Scientist: The target is an aminoglycoside phosphotransferase domain-containing protein from Actinomycetaceae.

Target sequence: MTTSPLYLAALAVGALGVEIVSTRQPFVETEDFVSGCVLDSQGRHWMVKVPKNGTAATSLEAEAALAPQLLEELRAGRLPFDIMRPAGFVDADTGGRAVVYPEPFGRALVFEALGEEEVREMGRTLAAIHSIDRDVVARSGLPVYTAAQWRERVRAELEAADQETSLPTVLRQRWMDVLDSDAVWDFEETVVHGDVASDNFLWSNGSVASVLGFGEAHVGDPARDLAAMLVLDDDQWPSFITSYENARSVELSEADYTRIIFTSEFAIIRWLMYGIRTGSMEIRNDAVQMIAALAEDVREAPDLLPAPPAADPAFTESSSDAEASGEAELTGETAVTAPDWADPHEAEFPPR

Starting minibinder: MYEEFLYELAEKQKNGIKLRDVDYEELGIKYFGDPESSYNFASLYPDPEENAKENGFDSLEEMKEFLKELGSTGDFSPLKR

Backbone model:
Amino acid sequence: MTTSPLYLAALAVGALGVEIVSTRQPFVETEDFVSGCVLDSQGRHWMVKVPKNGTAATSLEAEAALAPQLLEELRAGRLPFDIMRPAGFVDADTGGRAVVYPEPFGRALVFEALGEEEVREMGRTLAAIHSIDRDVVARSGLPVYTAAQWRERVRAELEAADQETSLPTVLRQRWMDVLDSDAVWDFEETVVHGDVASDNFLWSNGSVASVLGFGEAHVGDPARDLAAMLVLDDDQWPSFITSYENARSVELSEADYTRIIFTSEFAIIRWLMYGIRTGSMEIRNDAVQMIAALAEDVREAPDLLPAPPAADPAFTESSSDAEASGEAELTGETAVTAPDWADPHEAEFPPR
Amino acid sequence: MYEEFLYELAEKQKNGIKLRDVDYEELGIKYFGDPESSYNFASLYPDPEENAKENGFDSLEEMKEFLKELGSTGDFSPLKR
């Protein structure tokens, strides 16, 4: 049975004790979530977000755990955007808890349709996220990875994918070469959004008004978020990344670009492993086709990825070790950051 | 304030005024102290009584009572019938 507007409304009543007087269409539904908005008798607009599986439920719990810390940053003037503000929780009939929030302000725009100023604003927005004090995430109980820990998690996922499907030799070798370069993985860990996608950034009057979807947030590799913006045209990427660099006061290295490109390619592996874990032959077959296409592209132009830089002694042992917490958030199925060709659902959503 | 806003919209409809012809800035100021707030409510949501009927109820009050029962018990089985 498809999700009923009455179900979402009843969840809002259960979570908050409010009277619901109307519902709004259309609902937003993904493989992991269904959400919709309802109107109460006091004129308040609520969004109800319901997890469809256990991994999605864990993601919502992580989002809810982080929200108080992010709201403190917002009240202190350190965030230039609003966030989802959990107002209530209620058991979902699919397991886990649904969350009810005040409806966030703004409308989503497809990244491919952003104008020049919006592209610069995305750069500033990701920079603001990556500039959040890592203790904000750590105090919330969300994962904290060192560069070395993140590298080993990626390596383990590559090995698992190779066991599940025989990866083309050219890709396995290409990705192992990246994983084996110490310089590529010698980066400063940051707060990472973890699920950069068009639907998670709501716009008003040329600015990002709200950022959603912090359920995959962690401390780790900022390349995960930057790779998602590779959907931008070649003439827009420079504006995006220059805006990001200026707002972060950093200059990305050749090693950073190598890791960003690797991360975008590797999102196909995360998509594959998601299809395997959920038992979706449609997603699994889609990922296998994307792997084959990428292998062909690499065979034709093997130097698309910049050569890994030689190890630089100044970067050796620079990363601090930090203990991960909240290990359930590491499954990665909600953190697909690949280009448009790796996320077919994003191409189907018009801007709101 | 929202119920009062809704009652005023319902009265306007009864008097033959179309919802697209309502002065939402005036109502936004009147009920919410903000000229833009009423655009978010009236222009985005179906009329509550029509919404209730589309969801299979004879009235808004019937829908509200049904949802209250589901929400308070946490038993959503009536929606699966």

All structures and outcomes here are computed predictions, unconfirmed by experiment.

In the first round, are binder swaps E to Q at position 3, P to D at 48 and L to R at 60 likely to harm binding?

Colleague: Yes, likely harmful, so the start remains the working design. In helix 4, P48 rests against target V21, whereas D48 hydrogen-bonds to target S22 and pairs with R24. Position 60 still meets target V21. The binder shifts, and no single swap can be blamed.

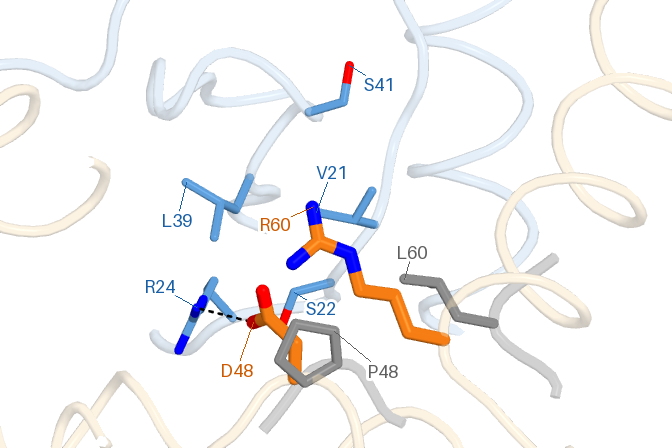
P to D at 48 and L to R at 60 near target V21, S22 and R24, with old side chains gray, new ones orange and target residues blue. Each close-up shows one of several predicted models, with close polar atoms joined by dashes; the discussion ignores those that don't recur across predictions.

Scientist: How do Q to Y at 13, K to R at 14 and L to I at 67 stack up against the working design?

Colleague: Ahead on predicted binding, and they carry forward. In helix 1, previously unengaged positions reach the target: Y13 lies against target S41 and G43, and R14 hydrogen-bonds to target Q42's backbone. In helix 5, I67 retains hydrophobic contact with target L6, A9 and I20. The pose moves, and individual contributions are unclear.

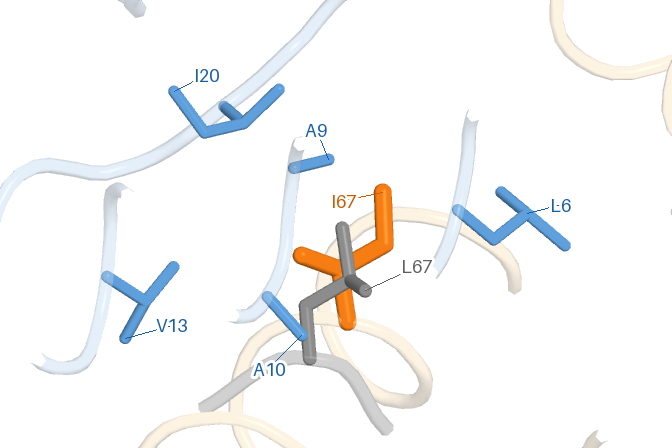
L to I at 67 beside target L6, A9, A10 and I20.

Scientist: A to H at 10, F to M at 32 and N to T at 51 would impair recognition. True?

Colleague: Not true; predicted recognition stays about steady, and the swaps are dropped. Binder positions 10, 32 and 51 let go of target G43, F105 and T23, respectively. T51's hydrogen bond to target S22 and new packing in a shifted pose may compensate.

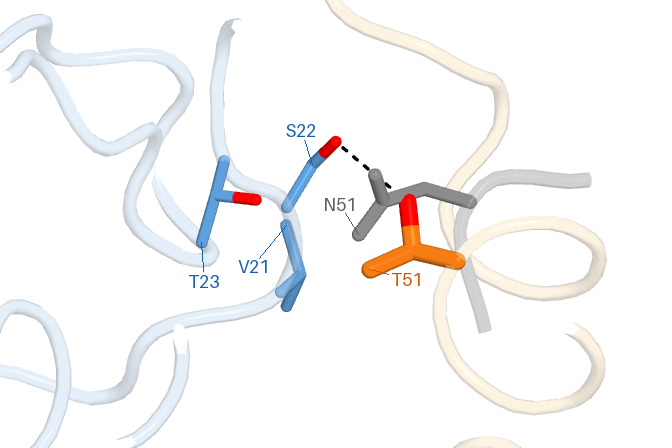
N to T at 51 beside target V21, S22 and T23.

Scientist: Are Y to F at 2, L to E at 44 and N to L at 55 likely to hurt?

Colleague: No, likely neutral, so the working design stands. F2 spreads across target E103 to F105, and loop residue E44 adds a salt bridge to target R24. Leucine cannot make N55's hydrogen bond to target T23, perhaps offsetting those gains.

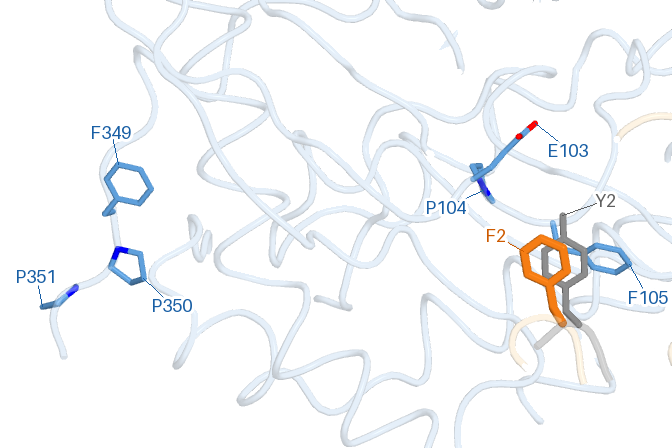
Y to F at 2 beside target E103, P104 and F105.

Scientist: How do S to A at 37, S to V at 38, Y to K at 45 and G to A at 71 compare?

Colleague: Far ahead in the prediction, and all are kept. A71's added methyl settles against target A10 and V13. Yet A37 loses serine's hydrogen bond to target S204, and K45 abandons tyrosine's packing against target R24, C37, L39 and H45. These contacts don't readily explain so large a gain.

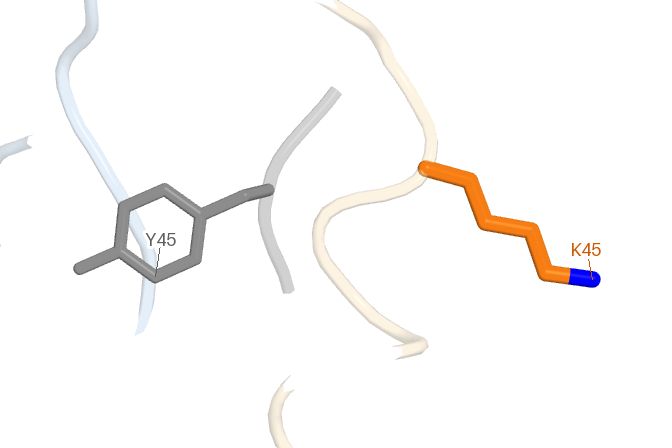
Y to K at 45, with the old binder laid onto the new pose.

Scientist: Y to K at 2, L to W at 6, D to L at 34 and N to R at 40 would impair recognition. True?

Colleague: True, predicted recognition suffers greatly, so they are discarded. K2 loses tyrosine's packing and its hydrogen bonds to the target backbone at E103 and P104. R40 pairs with target E103 but approaches the positive R24, possibly causing repulsion. The binder also shifts.

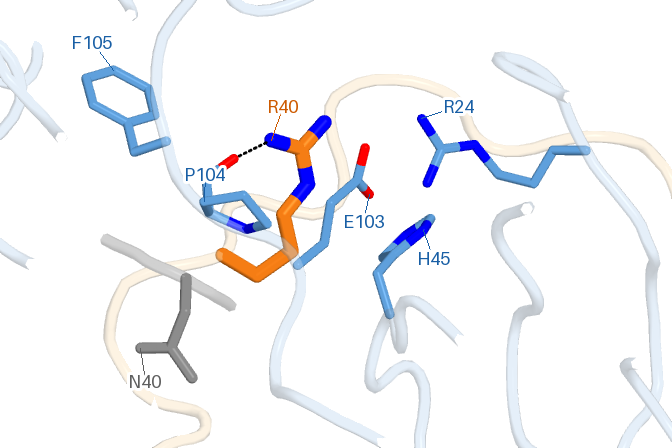
N to R at 40 near target R24, H45 and E103, with the old binder overlaid on the new pose.

Scientist: Is A to K at 37 alone likely to be harmful?

Colleague: Yes, likely harmful, so alanine stays in helix 3. Lysine makes fuller contact with target S204, so the contacts leave the decline unexplained.

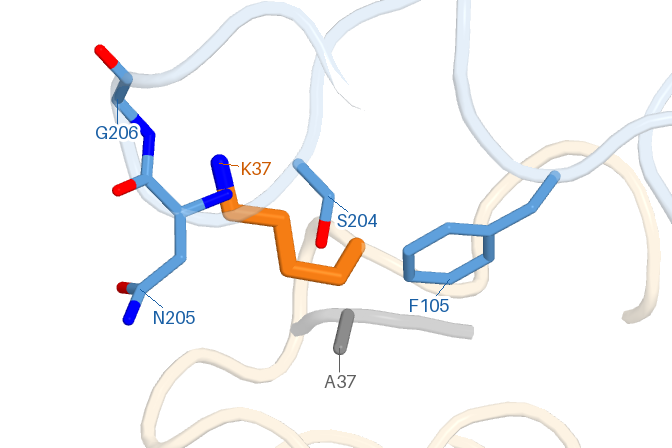
A to K at 37 near target F105, S204 and N205.

Scientist: How does L to V at 19 stack up?

Colleague: Far behind on predicted binding; leucine stays. Either loop residue only grazes target L39, but the binder moves and its Y2 loses target P104. Leucine may support the pose indirectly.

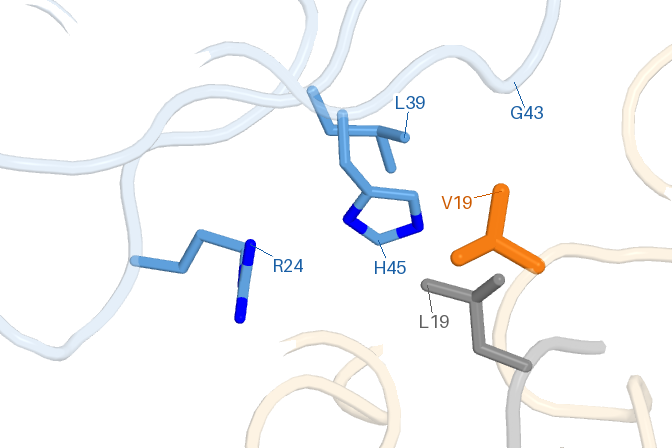
L to V at 19 near target L39, G43 and H45.

Scientist: L to I at 19, E to P at 36 and F to L at 41 would impair recognition. True?

Colleague: True, the predicted loss is large, and none is kept. L41 loses phenylalanine's contact with target H45, and in the altered pose binder Y2 loses its hydrogen bonds. Position 19 may tolerate beta-branching poorly, though the other swaps could be responsible.

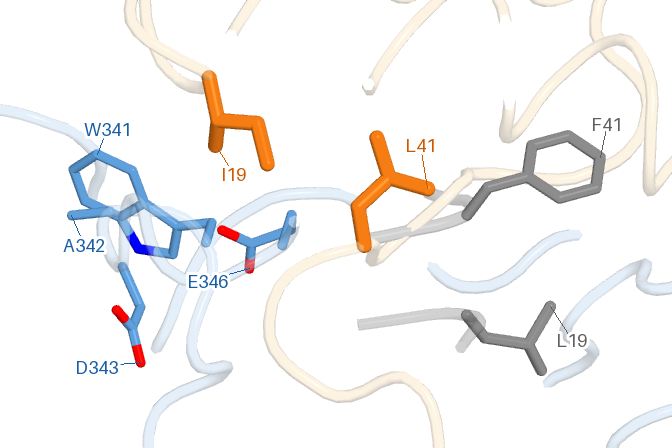
L to I at 19 and F to L at 41 with target W341 and A342, the old binder overlaid on the new pose.

Scientist: Are A to T at 10, N to K at 40, I to M at 67 and F to I at 76 likely to hurt?

Colleague: Yes, likely very harmful, so they are dropped. Beforehand, binder A10 meets target G43, I67 sits in the hydrophobic patch, and F76 meets target Y7. The variant cannot be placed reliably, leaving the cause unknown.

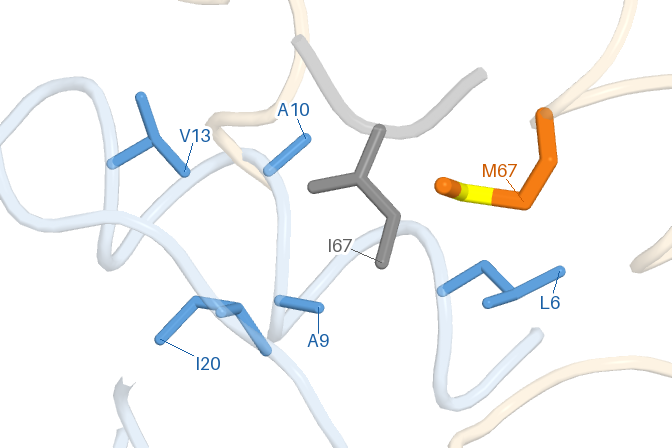
I to M at 67, laid onto the earlier pose near target L6, A9 and I20.

Scientist: Where does I to Q at 67 stand?

Colleague: Far behind in the prediction, so isoleucine stays. It nestles against target L6, A9, A10 and I20, which glutamine merely brushes. A polar amide probably suits this nonpolar surface poorly.

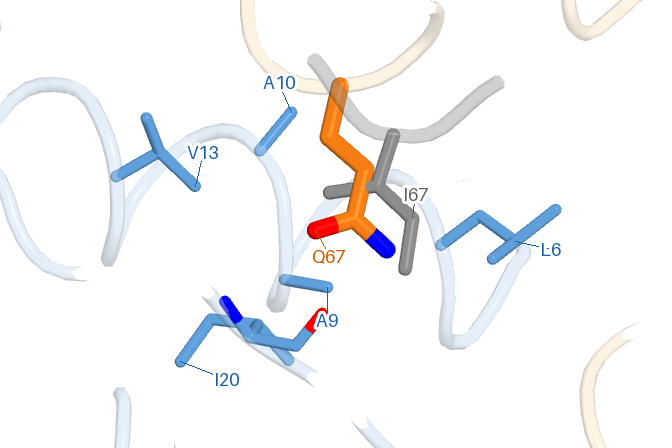
I to Q at 67 beside target L6, A9, A10 and I20.

Scientist: E to K at 3, N to E at 40, F to I at 41 and M to I at 63 would impair recognition. True?

Colleague: True, predicted recognition falls sharply, and the working design stands. The swaps replace F41 against target H45 and M63 against target L6, but no dependable arrangement emerges to show what matters.

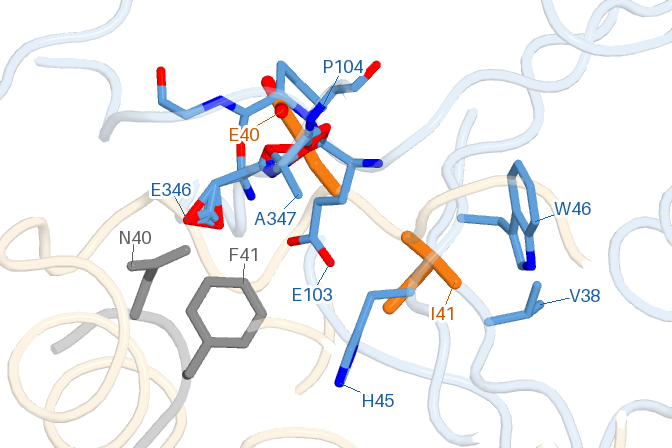
F to I at 41 and N to E at 40, laid onto the earlier pose near target H45 and E103.

Scientist: Is Y to E at 39 likely to harm binding?

Colleague: No, likely beneficial, and it is kept. This helix 3 tyrosine skims target R107, while glutamate has no lasting contact. The benefit may be indirect: binder D34 gains a hydrogen bond to target S204, and binder L19 settles against target L39.

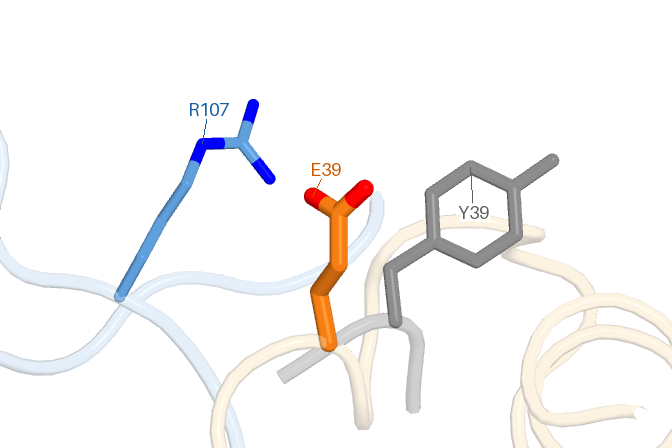
Y to E at 39 near target R107.

Scientist: How do F to R at 32, P to I at 48, M to F at 63 and L to F at 70 compare?

Colleague: Far behind on predicted binding, so none carries forward. The originals meet target F105, V21, L6 and A10, respectively. Added charge or bulk may disrupt that nonpolar packing, but the variant's placement is too uncertain to tell.

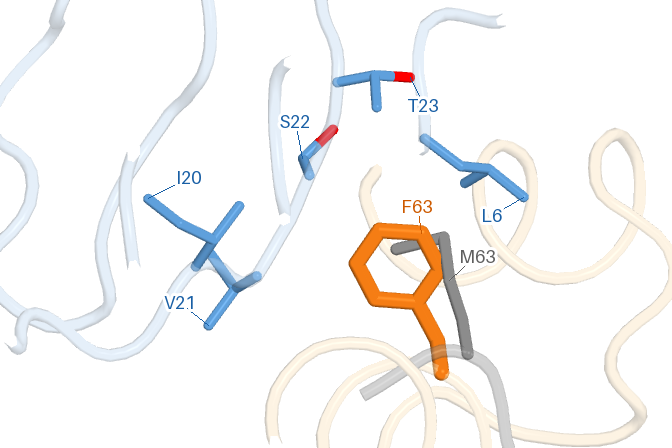
M to F at 63 near target L6, I20 and V21.

Scientist: E to R at 3, Y to L at 13 and N to E at 40 would impair recognition. True?

Colleague: True, severely so in the prediction, and they are dropped. Reversing E3's charge removes its salt bridge to target R85. L13 loses the ring's contacts with target L39 and G43, and E40 loses asparagine's hydrogen bonds to target E103 and P104. The pose shifts, and any of these could contribute.

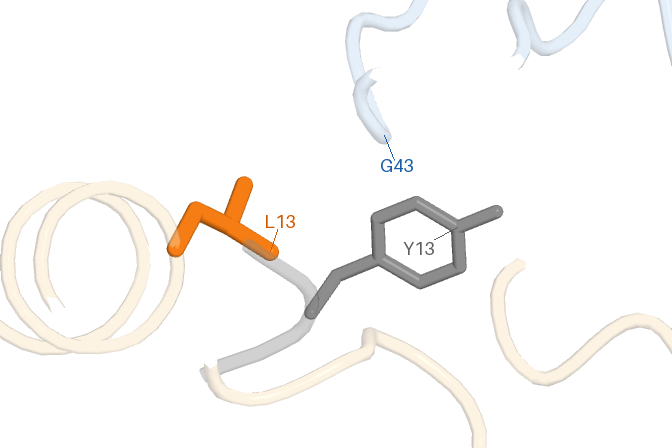
Y to L at 13 near target G43, with the old binder overlaid on the new pose.

Scientist: Are A to D at 10, N to Y at 51, F to R at 66 and L to M at 79 likely to hurt?

Colleague: Yes, likely very harmful, so they are set aside. N51 hydrogen-bonds to target S22 and T23, while binder F66 and L79 cover target L6. Disturbing these could be costly, though there is no trustworthy pose to check.

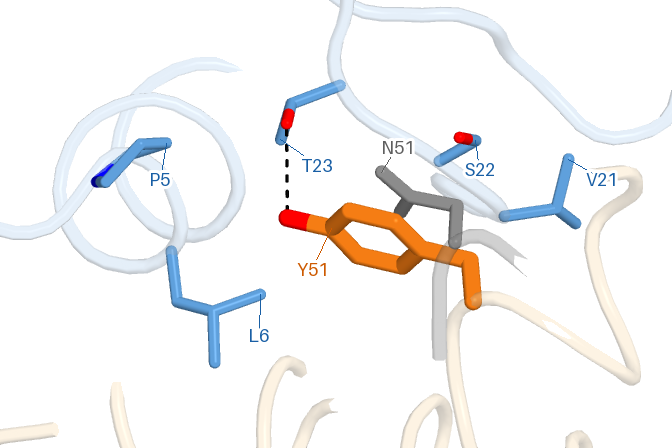
N to Y at 51 near target S22 and T23.

Scientist: Which design is best overall?

Colleague: The working design after Y to E at 39, predicted to bind far better than the start. It also carries Y13, R14, A37, V38, K45, I67 and A71.

Its sequence: MYEEFLYELAEKYRNGIKLRDVDYEELGIKYFGDPEAVENFASLKPDPEENAKENGFDSLEEMKEFIKELASTGDFSPLKR

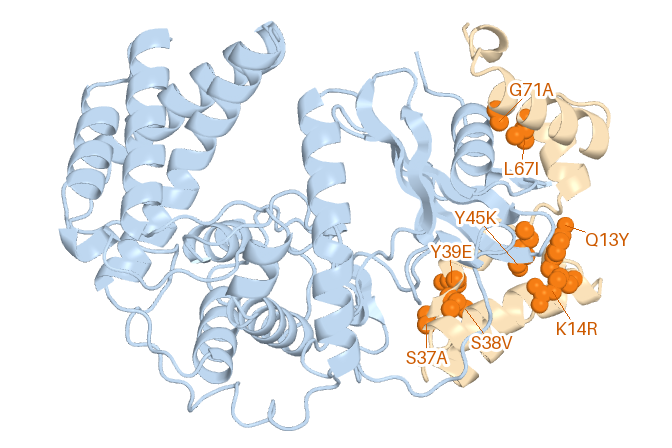
The final complex, target pale blue and binder pale orange, with side chains changed from the start as orange spheres.

Scientist: What does this target want from a binder?

Colleague: The predictions favor nonpolar side chains over the target's L6 to V13 helix, supplied by binder M63, F66, I67, L70, A71, F76 and L79, with the clearest evidence at 67. They favor aromatics at binder 2, 32 and 41 around target F105, and at 13 against target L39 and G43. Binder N40 and N51 supply hydrogen-bonding amides, R14 reaches target Q42's backbone, and acidic E3 pairs with target R85, though these positions only changed alongside others.

Single swaps favor leucine over valine at binder 19, alanine over lysine at 37, and glutamate over tyrosine at 39. They also argue against putting a polar side chain like glutamine at 67, on the target's hydrophobic patch.